# Side-chain substitutions in a minibinder against glycine cleavage system H protein

A surface that mixes carboxylates with exposed nonpolar side chains poses a chemical problem: a binder has to cover the nonpolar groups while compensating any charges it removes from water. The site studied here, on a bacterial glycine cleavage system H protein, is such a surface.

Target sequence: MSVPTNLRYTEDHEWVKLEDGKAVIGITEFAQSELGDIVFVELPAVGDEIGAGESFGSVESVKTVSELYLPIAGKILEVNENLEDSPELVNESPYEQAWMVVVEPANEADVESLLTAEQYQEAIAE

Starting binder, 63 residues: PSRRERIELILAILKEEMAVLKKERRAIKKRAESEEDWRRAEELRMEVLMKHFIYKFYERLLQ

Co-folded model of the target and the binder:
Amino acid sequence: MSVPTNLRYTEDHEWVKLEDGKAVIGITEFAQSELGDIVFVELPAVGDEIGAGESFGSVESVKTVSELYLPIAGKILEVNENLEDSPELVNESPYEQAWMVVVEPANEADVESLLTAEQYQEAIAE
Amino acid sequence: PSRRERIELILAILKEEMAVLKKERRAIKKRAESEEDWRRAEELRMEVLMKHFIYKFYERLLQ
């Protein structure tokens, strides 16, 4: 199970990619495998301002509902509208097609406090 | 139509039906205040799950 080395992670299995001062956020390969088939994705509105550790949406699988927590505080710039009609992309392409939100960070440096790929790999191994 | 074509049509119909149900459920959940609203959202969830399993059954027939 691959954990991309160029991303940052949370203990709640969100990933963060910094691109041009913006944070792209989704859930990991591990998270989707644990959840099973994703049938619903609920995402915030563009323009929402959300704090670190606060819910920005949810995913619902055949097994359970899981809240999505924003890794860093910021303003929602984009949401992936494809996930409303094609939630299976979360299972099929968690790091590429199934990005969930693009965030303007309140403080870009907050990404530095998130887990590295190695730290995340150790966390899910336990 | 061929067997494959018939199955592909069934898959397309199921996906469209699920999309409609998902949209209705999202709308109800955004405004849910009453027990009736929450009950309807759950009914829609169960309908989507049933169609999802039927979809997966037919999808495997193409493999």

All structures and binding effects are evaluated computationally, and none is measured.

The binder lays two helices across target strand residues D37, V39, F40, E42 and E60, loop residue V62, and a largely helical segment from E84 to E88. Each trial mutates the best design so far, called the parent.

## Trial 1: R25Y and E59D

Binder R25, in helix 1, rests on target F40 and forms a salt bridge with target E60, while binder E59, in helix 2, has no stable contact. The variant is predicted to perform worse than the parent and is dropped. No reliable pose emerges, but losing a positive charge near target E60 may contribute.

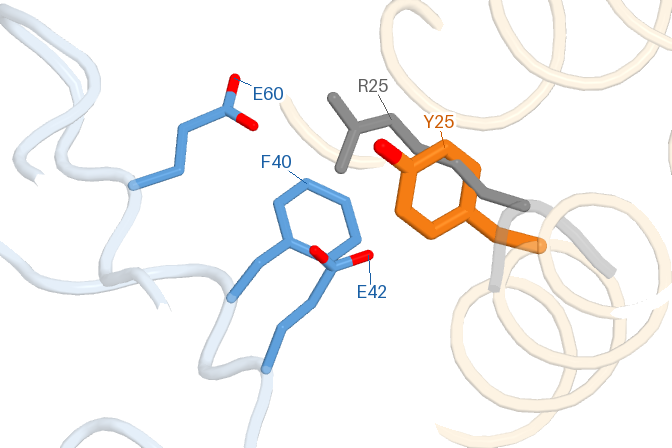
R25Y near target F40, E42 and E60, with the old side chain gray, the new one orange and target residues blue. Here and below, any dashes link polar atoms that lie close in one sampled model; the text goes by what most predictions agree on, which may be fewer bonds.

## Trial 2: R25N, R45N and L49I

Binder R25 and R45, on different helices, both touch target F40 and pair with target E60. Binder L49 lies against target V39 and V62. The variant shows greatly reduced predicted binding and is discarded. Its placement is uncertain, though short, neutral asparagines probably cannot replace the reach and charge of the arginines.

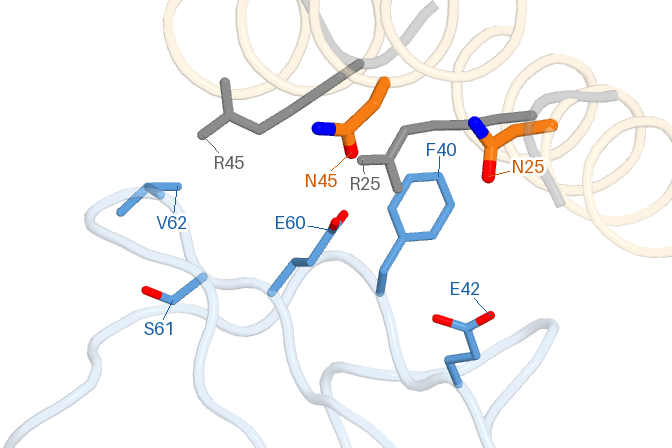
R25N and R45N near target F40, E60 and V62.

## Trial 3: A19K and K23R

Neither of these helix 1 residues contacts the target consistently. The modelled grip tightens, and the variant becomes the parent. K19 now leans on target D85, R23 forms a salt bridge with it, and binder K22 gains contact with target P87. Engaging another carboxylate is a plausible cause, although the two contributions cannot be separated.

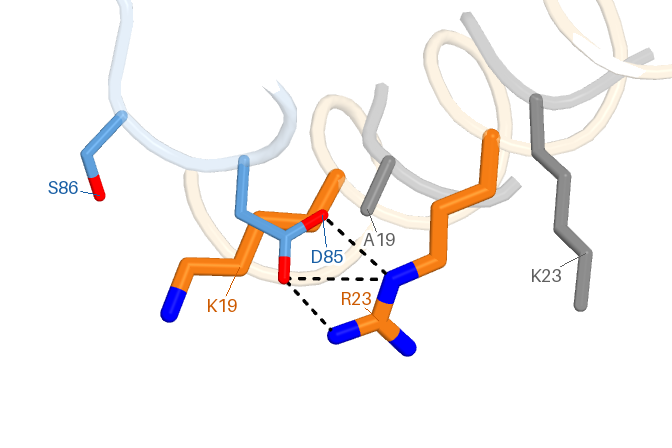
A19K and K23R near target D85 and S86.

## Trial 4: K19A, K22R and E47M

Binder K19 touches target D85, K22 lies across target F40 and P87, and E47, in helix 2, has no steady partner. Computed binding is much improved, and all three mutations are carried forward.

R22 keeps the packing and adds hydrogen bonds to the backbone of target V39 and D85. A19 only grazes target D85, M47 makes no lasting contact, and binder R25 loses its bridge to target E60. The likeliest explanation is that arginine's branched guanidinium group links two separate stretches of target backbone, but R22 is not tested alone.

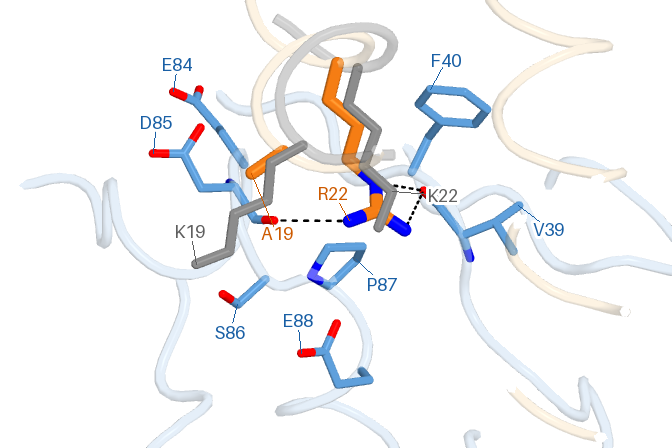
K22R and K19A near target V39, F40, D85 and P87.

## Trial 5: R25E and R45L

Both binder arginines contact target F40, and R45 also pairs with target E60. Grafting these mutations onto the parent is expected to loosen its grip sharply, so the parent stays. No dependable pose results. Removing two cations and adding an anion probably suits this acidic strand surface poorly.

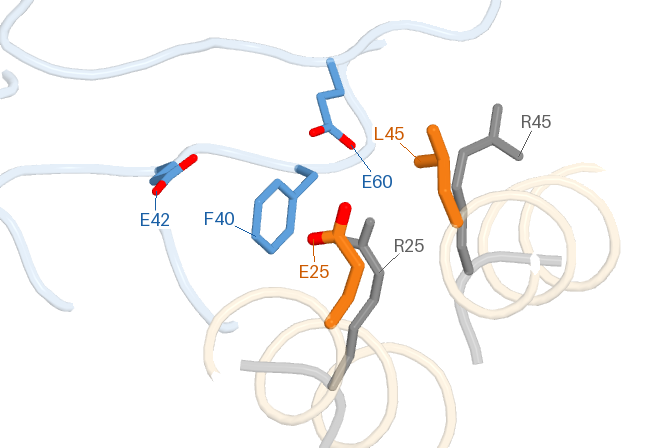
R25E and R45L near target F40, E42 and E60.

## Trial 6: K15R and F53A

Binder K15, in helix 1, pairs with target E88, and F53, in helix 2, covers target V62. The variant is predicted to bind about as well as the parent, which is retained. R15 bridges target E88 and E92, while A53 loses contact. Binder R25 and K56 gain salt bridges to target E42 and D37, respectively. The added ion pairs may offset the lost packing, or neither may matter much.

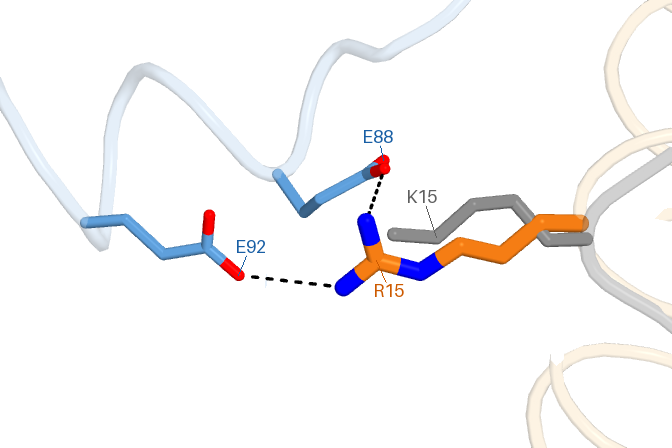
K15R near target E88 and E92.

## Trial 7: R25E and R26K

Binder R25 sits on target F40. Its neighbor R26 pairs with target E84 and D85 and hydrogen-bonds to the E84 backbone. In the model, the variant performs far worse than the parent and is dropped.

K26 holds the target E84 side chain but misses its backbone and D85. E25 scarcely reaches target F40, and binder K29 loses its bridge to target E42. Repulsion of the glutamate and lysine's more limited hydrogen bonding could both contribute.

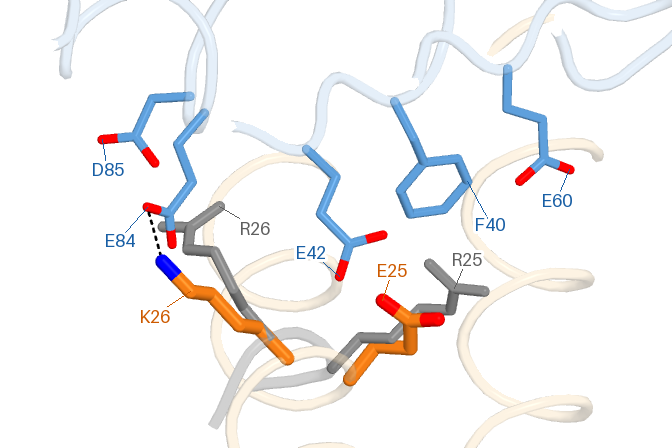
R25E and R26K near target F40, E42, E84 and D85.

## Trial 8: R23Q and K29T

On helix 1, R23 and K29 form salt bridges with target D85 and E42, respectively. The variant shows reduced predicted binding and is not kept. Neither neutral replacement maintains a contact, suggesting that at least one of these ion pairs is useful.

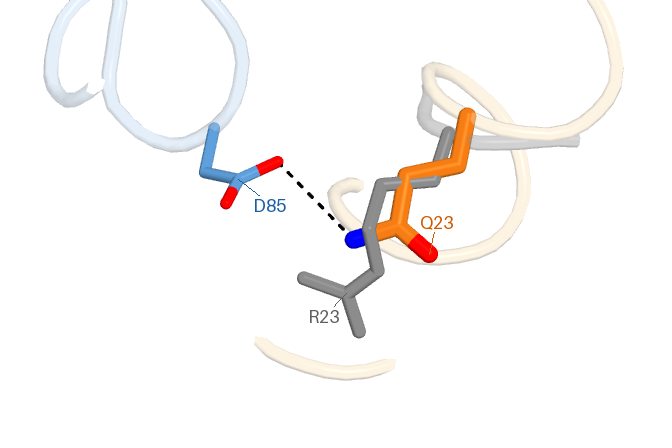
R23Q near target D85.

## Trial 9: R22V and R26Y

Binder R22 bonds to the backbone of target V39 and D85, and R26 engages target E84 and D85. The computed grip loosens greatly, and the parent stands. The binder cannot be placed with confidence. Valine has no side-chain hydrogen-bond donor and tyrosine no positive charge, so the polar network is presumably lost.

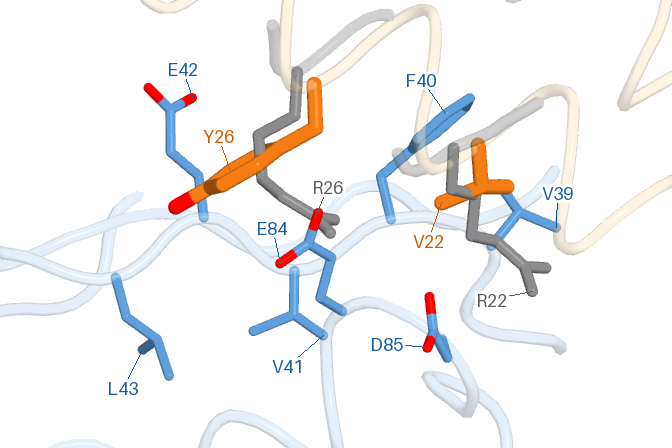
R22V and R26Y near target V39, F40, E84 and D85.

## Trial 10: K29L and R45E

Binder K29 pairs with target E42, and R45 with target E60 while also touching target F40. Predicted binding is much weaker than the parent's, and the variant is rejected. Its pose is unresolved, but both salt bridges lose their cations, and E45 would probably repel target E60.

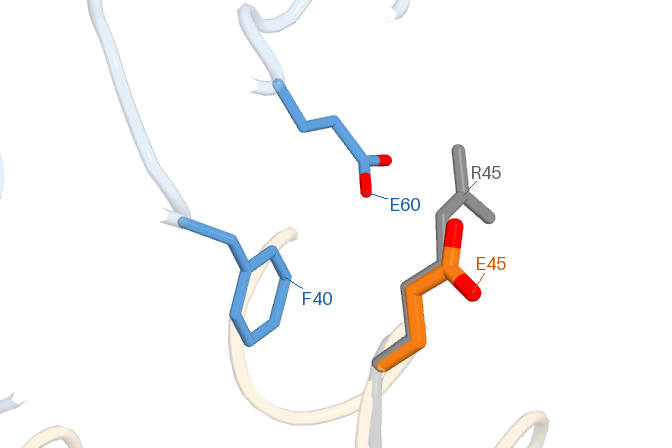
R45E near target F40 and E60, with the variant superimposed on the parent's pose.

## Trial 11: R22K and K29R

Both exchanges preserve charge. Binder R22 donates hydrogen bonds to the target backbone, and K29 pairs with target E42. Introducing the mutations loosens the modelled grip substantially, so neither is kept.

K22 still lies on target F40 and P87 but makes neither backbone bond. R29 preserves its salt bridge, and binder R25 regains one with target E60. Together with trial 4, this suggests that position 22 depends on arginine's hydrogen-bonding geometry as well as its charge.

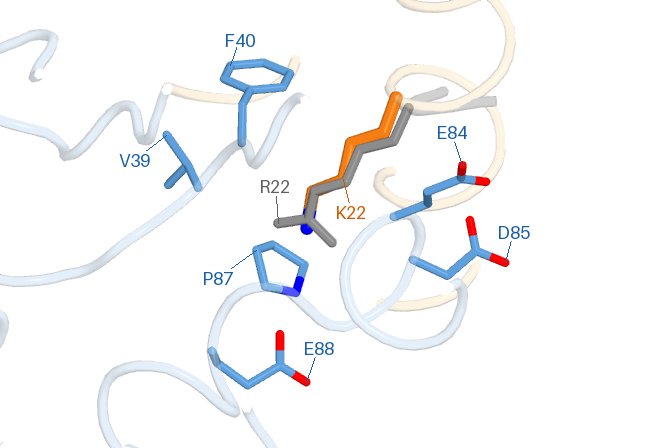
R22K near target V39, F40, D85 and P87.

## Trial 12: R22M and R26D

These binder arginines, a helical turn apart, together bond to the backbone of target V39, E84 and D85. The variant is expected to bind far less avidly than the parent and is dropped. No trustworthy pose is available. Methionine cannot donate side-chain hydrogen bonds, and aspartate probably faces like charges.

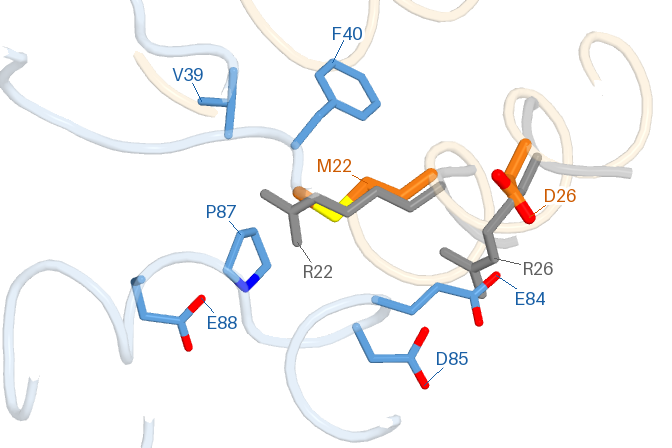
R22M and R26D near target V39, F40, E84 and D85.

## Trial 13: K15R and R22Q

Binder K15 pairs with target E88, and R22 links target V39 and D85. The variant is predicted to perform worse than the parent, which remains in place.

Q22 retains the packing and the backbone bond to target V39, but not the bond to D85. R15 again bridges target E88 and E92, and other gains include a bond from binder R45 to the target S61 backbone. Glutamine may be a partial substitute for arginine, or these added contacts may soften the loss.

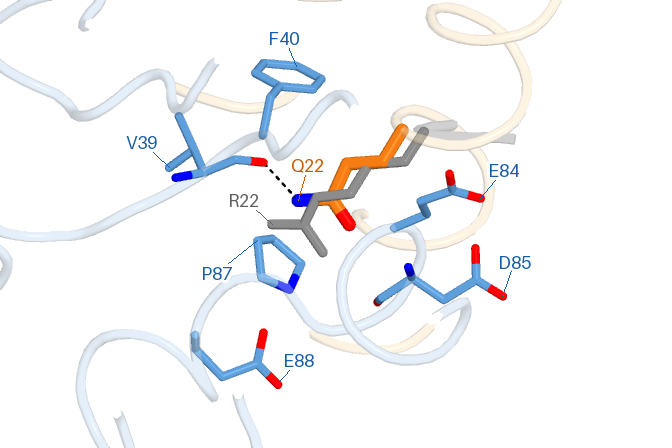
R22Q near target V39, F40, D85 and P87.

## Trial 14: K15R, R22E and H52Y

Binder K15 and R22 hold target E88 and the target backbone, respectively. H52, in helix 2, hydrogen-bonds to target D37 and touches target V39. The variant shows sharply reduced computed binding and is discarded.

The binder adopts a different pose: Y52 meets target F40 and E60, R15 brushes target V62, and E22 sits on target V39, close to the like charge of E88. Charge reversal at position 22 may drive this rearrangement.

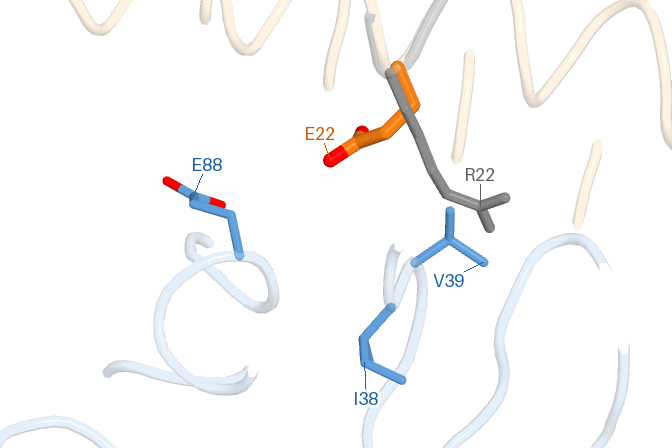
R22E near target I38, V39 and E88, with the parent superimposed on the new pose.

## Trial 15: R25Q, R26E and H52N

Binder R25 contacts target F40, R26 pairs with target E84 and D85, and H52 bonds to target D37. The predicted grip loosens markedly, and the parent is kept. Without a credible pose, repulsion of E26 by the target's acids is a reasonable guess, and the effect of N52 is unknown.

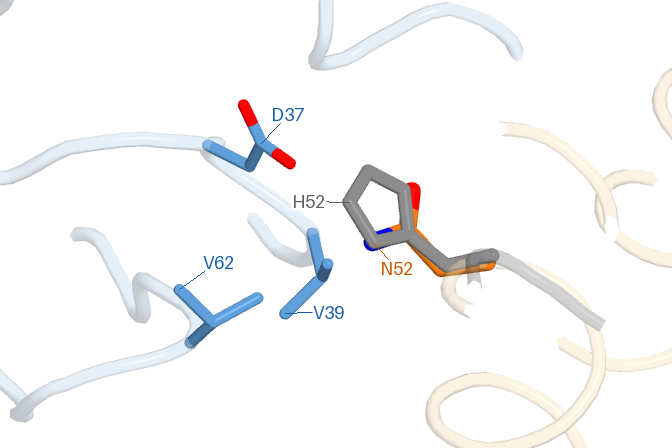
H52N near target D37, V39 and V62.

## Trial 16: A19S, R22I and R45N

Binder A19 grazes target D85, R22 bonds to the target backbone, and R45 engages target F40 and E60. Modelled binding is greatly weakened, and the variant is set aside. Its orientation is uncertain, but losing an arginine from each helix probably removes polar anchors around target F40.

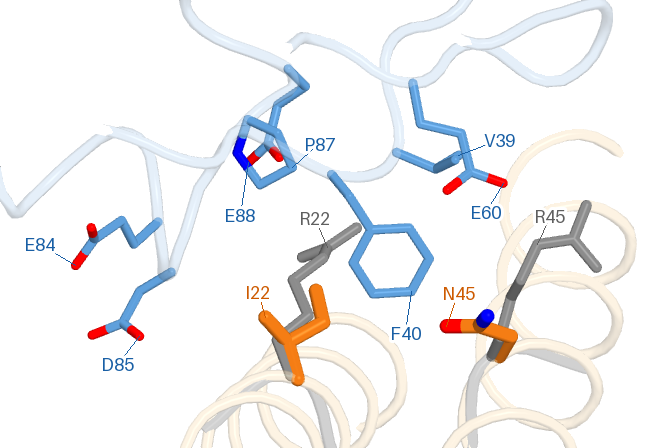
R22I and R45N near target V39, F40, E60 and D85, with the variant overlaid on the parent's pose.

## Trial 17: K15H and Y55F

Binder K15 forms a salt bridge with target E88, while Y55, in helix 2, has no persistent contact. Grafting these mutations onto the parent improves its predicted grip, and both are carried forward.

H15 rests against target S86 and hydrogen-bonds to target E88. Binder A19 and L49 settle onto target D85 and V62, respectively, and R25 pairs with target E60. Binder R26 gives up its bond to the target E84 backbone and its bridge to D85. The compact imidazole may seat the binder better, but the contacts do not reveal whether F55 helps.

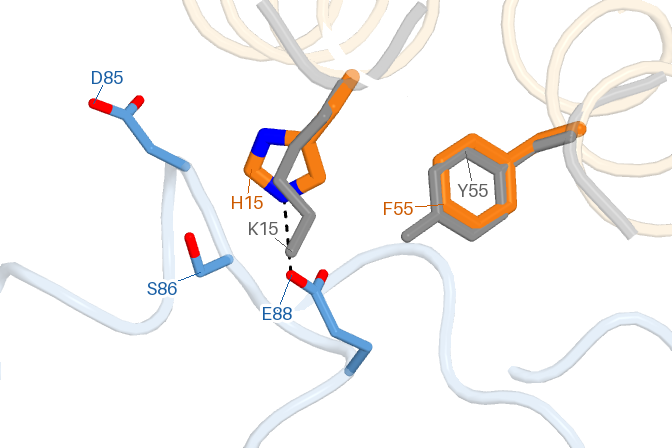
K15H and Y55F, with target D85, S86 and E88.

## Trial 18: R22A and V48L

Binder R22 and V48 contact target F40 from different helices, with R22 also bonding to the target backbone. The variant is predicted to bind much less avidly than the parent and is dropped. It yields no reliable pose. Alanine lacks arginine's reach and donor groups, and the larger leucine apparently cannot compensate.

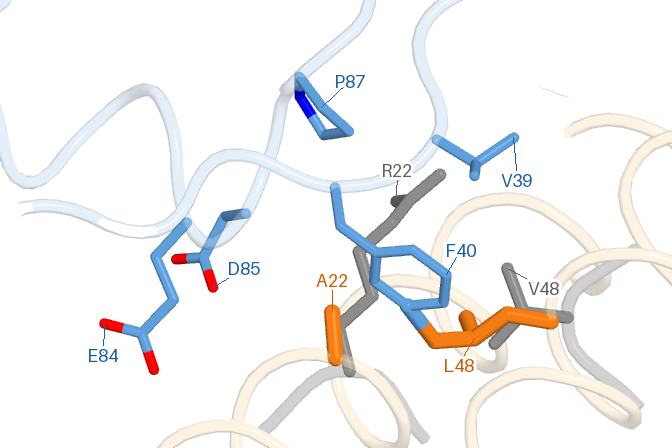
R22A and V48L near target V39, F40, D85 and P87.

## Final design: K15H, K22R, K23R, E47M and Y55F

The trial 17 variant is the best overall, with a confidently modelled interface and far better predicted binding than the starting design.

Final sequence: PSRRERIELILAILHEEMAVLRRERRAIKKRAESEEDWRRAEELRMMVLMKHFIFKFYERLLQ

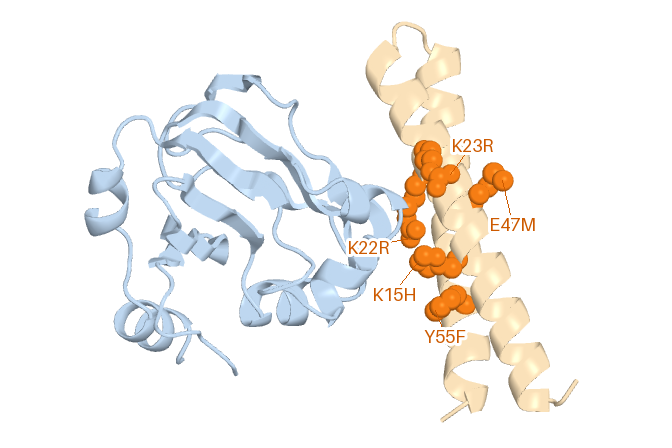
The final complex, with the target pale blue, the binder pale orange and side chains that differ from the start as orange spheres.

## What the target favors in a binder

The predictions favor long, cationic hydrogen-bond donors around target F40. The strongest case is arginine at binder position 22, which covers target F40 and P87 while bonding to the backbone of V39 and D85. Every variant replacing it fares worse, although each carries other mutations too.

Around it, binder R25 and R45 combine packing against target F40 with salt bridges to E60. Binder R25 and K29 pair with target E42, and R23 with target D85. Binder R26 finishes against target E84, bonded to the backbone of target L43. Histidines at binder positions 15 and 52 supply hydrogen bonds to target E88 and D37, respectively. Nonpolar binder V48 and L49 cover target F40, V39 and V62, while F53 appears more dispensable and alanine suffices at position 19.

The predictions argue against acidic residues at binder positions 22, 25, 26 and 45, against replacing the interface arginines with neutral residues, and against treating lysine as equivalent to arginine where the side chain must bond to the target backbone.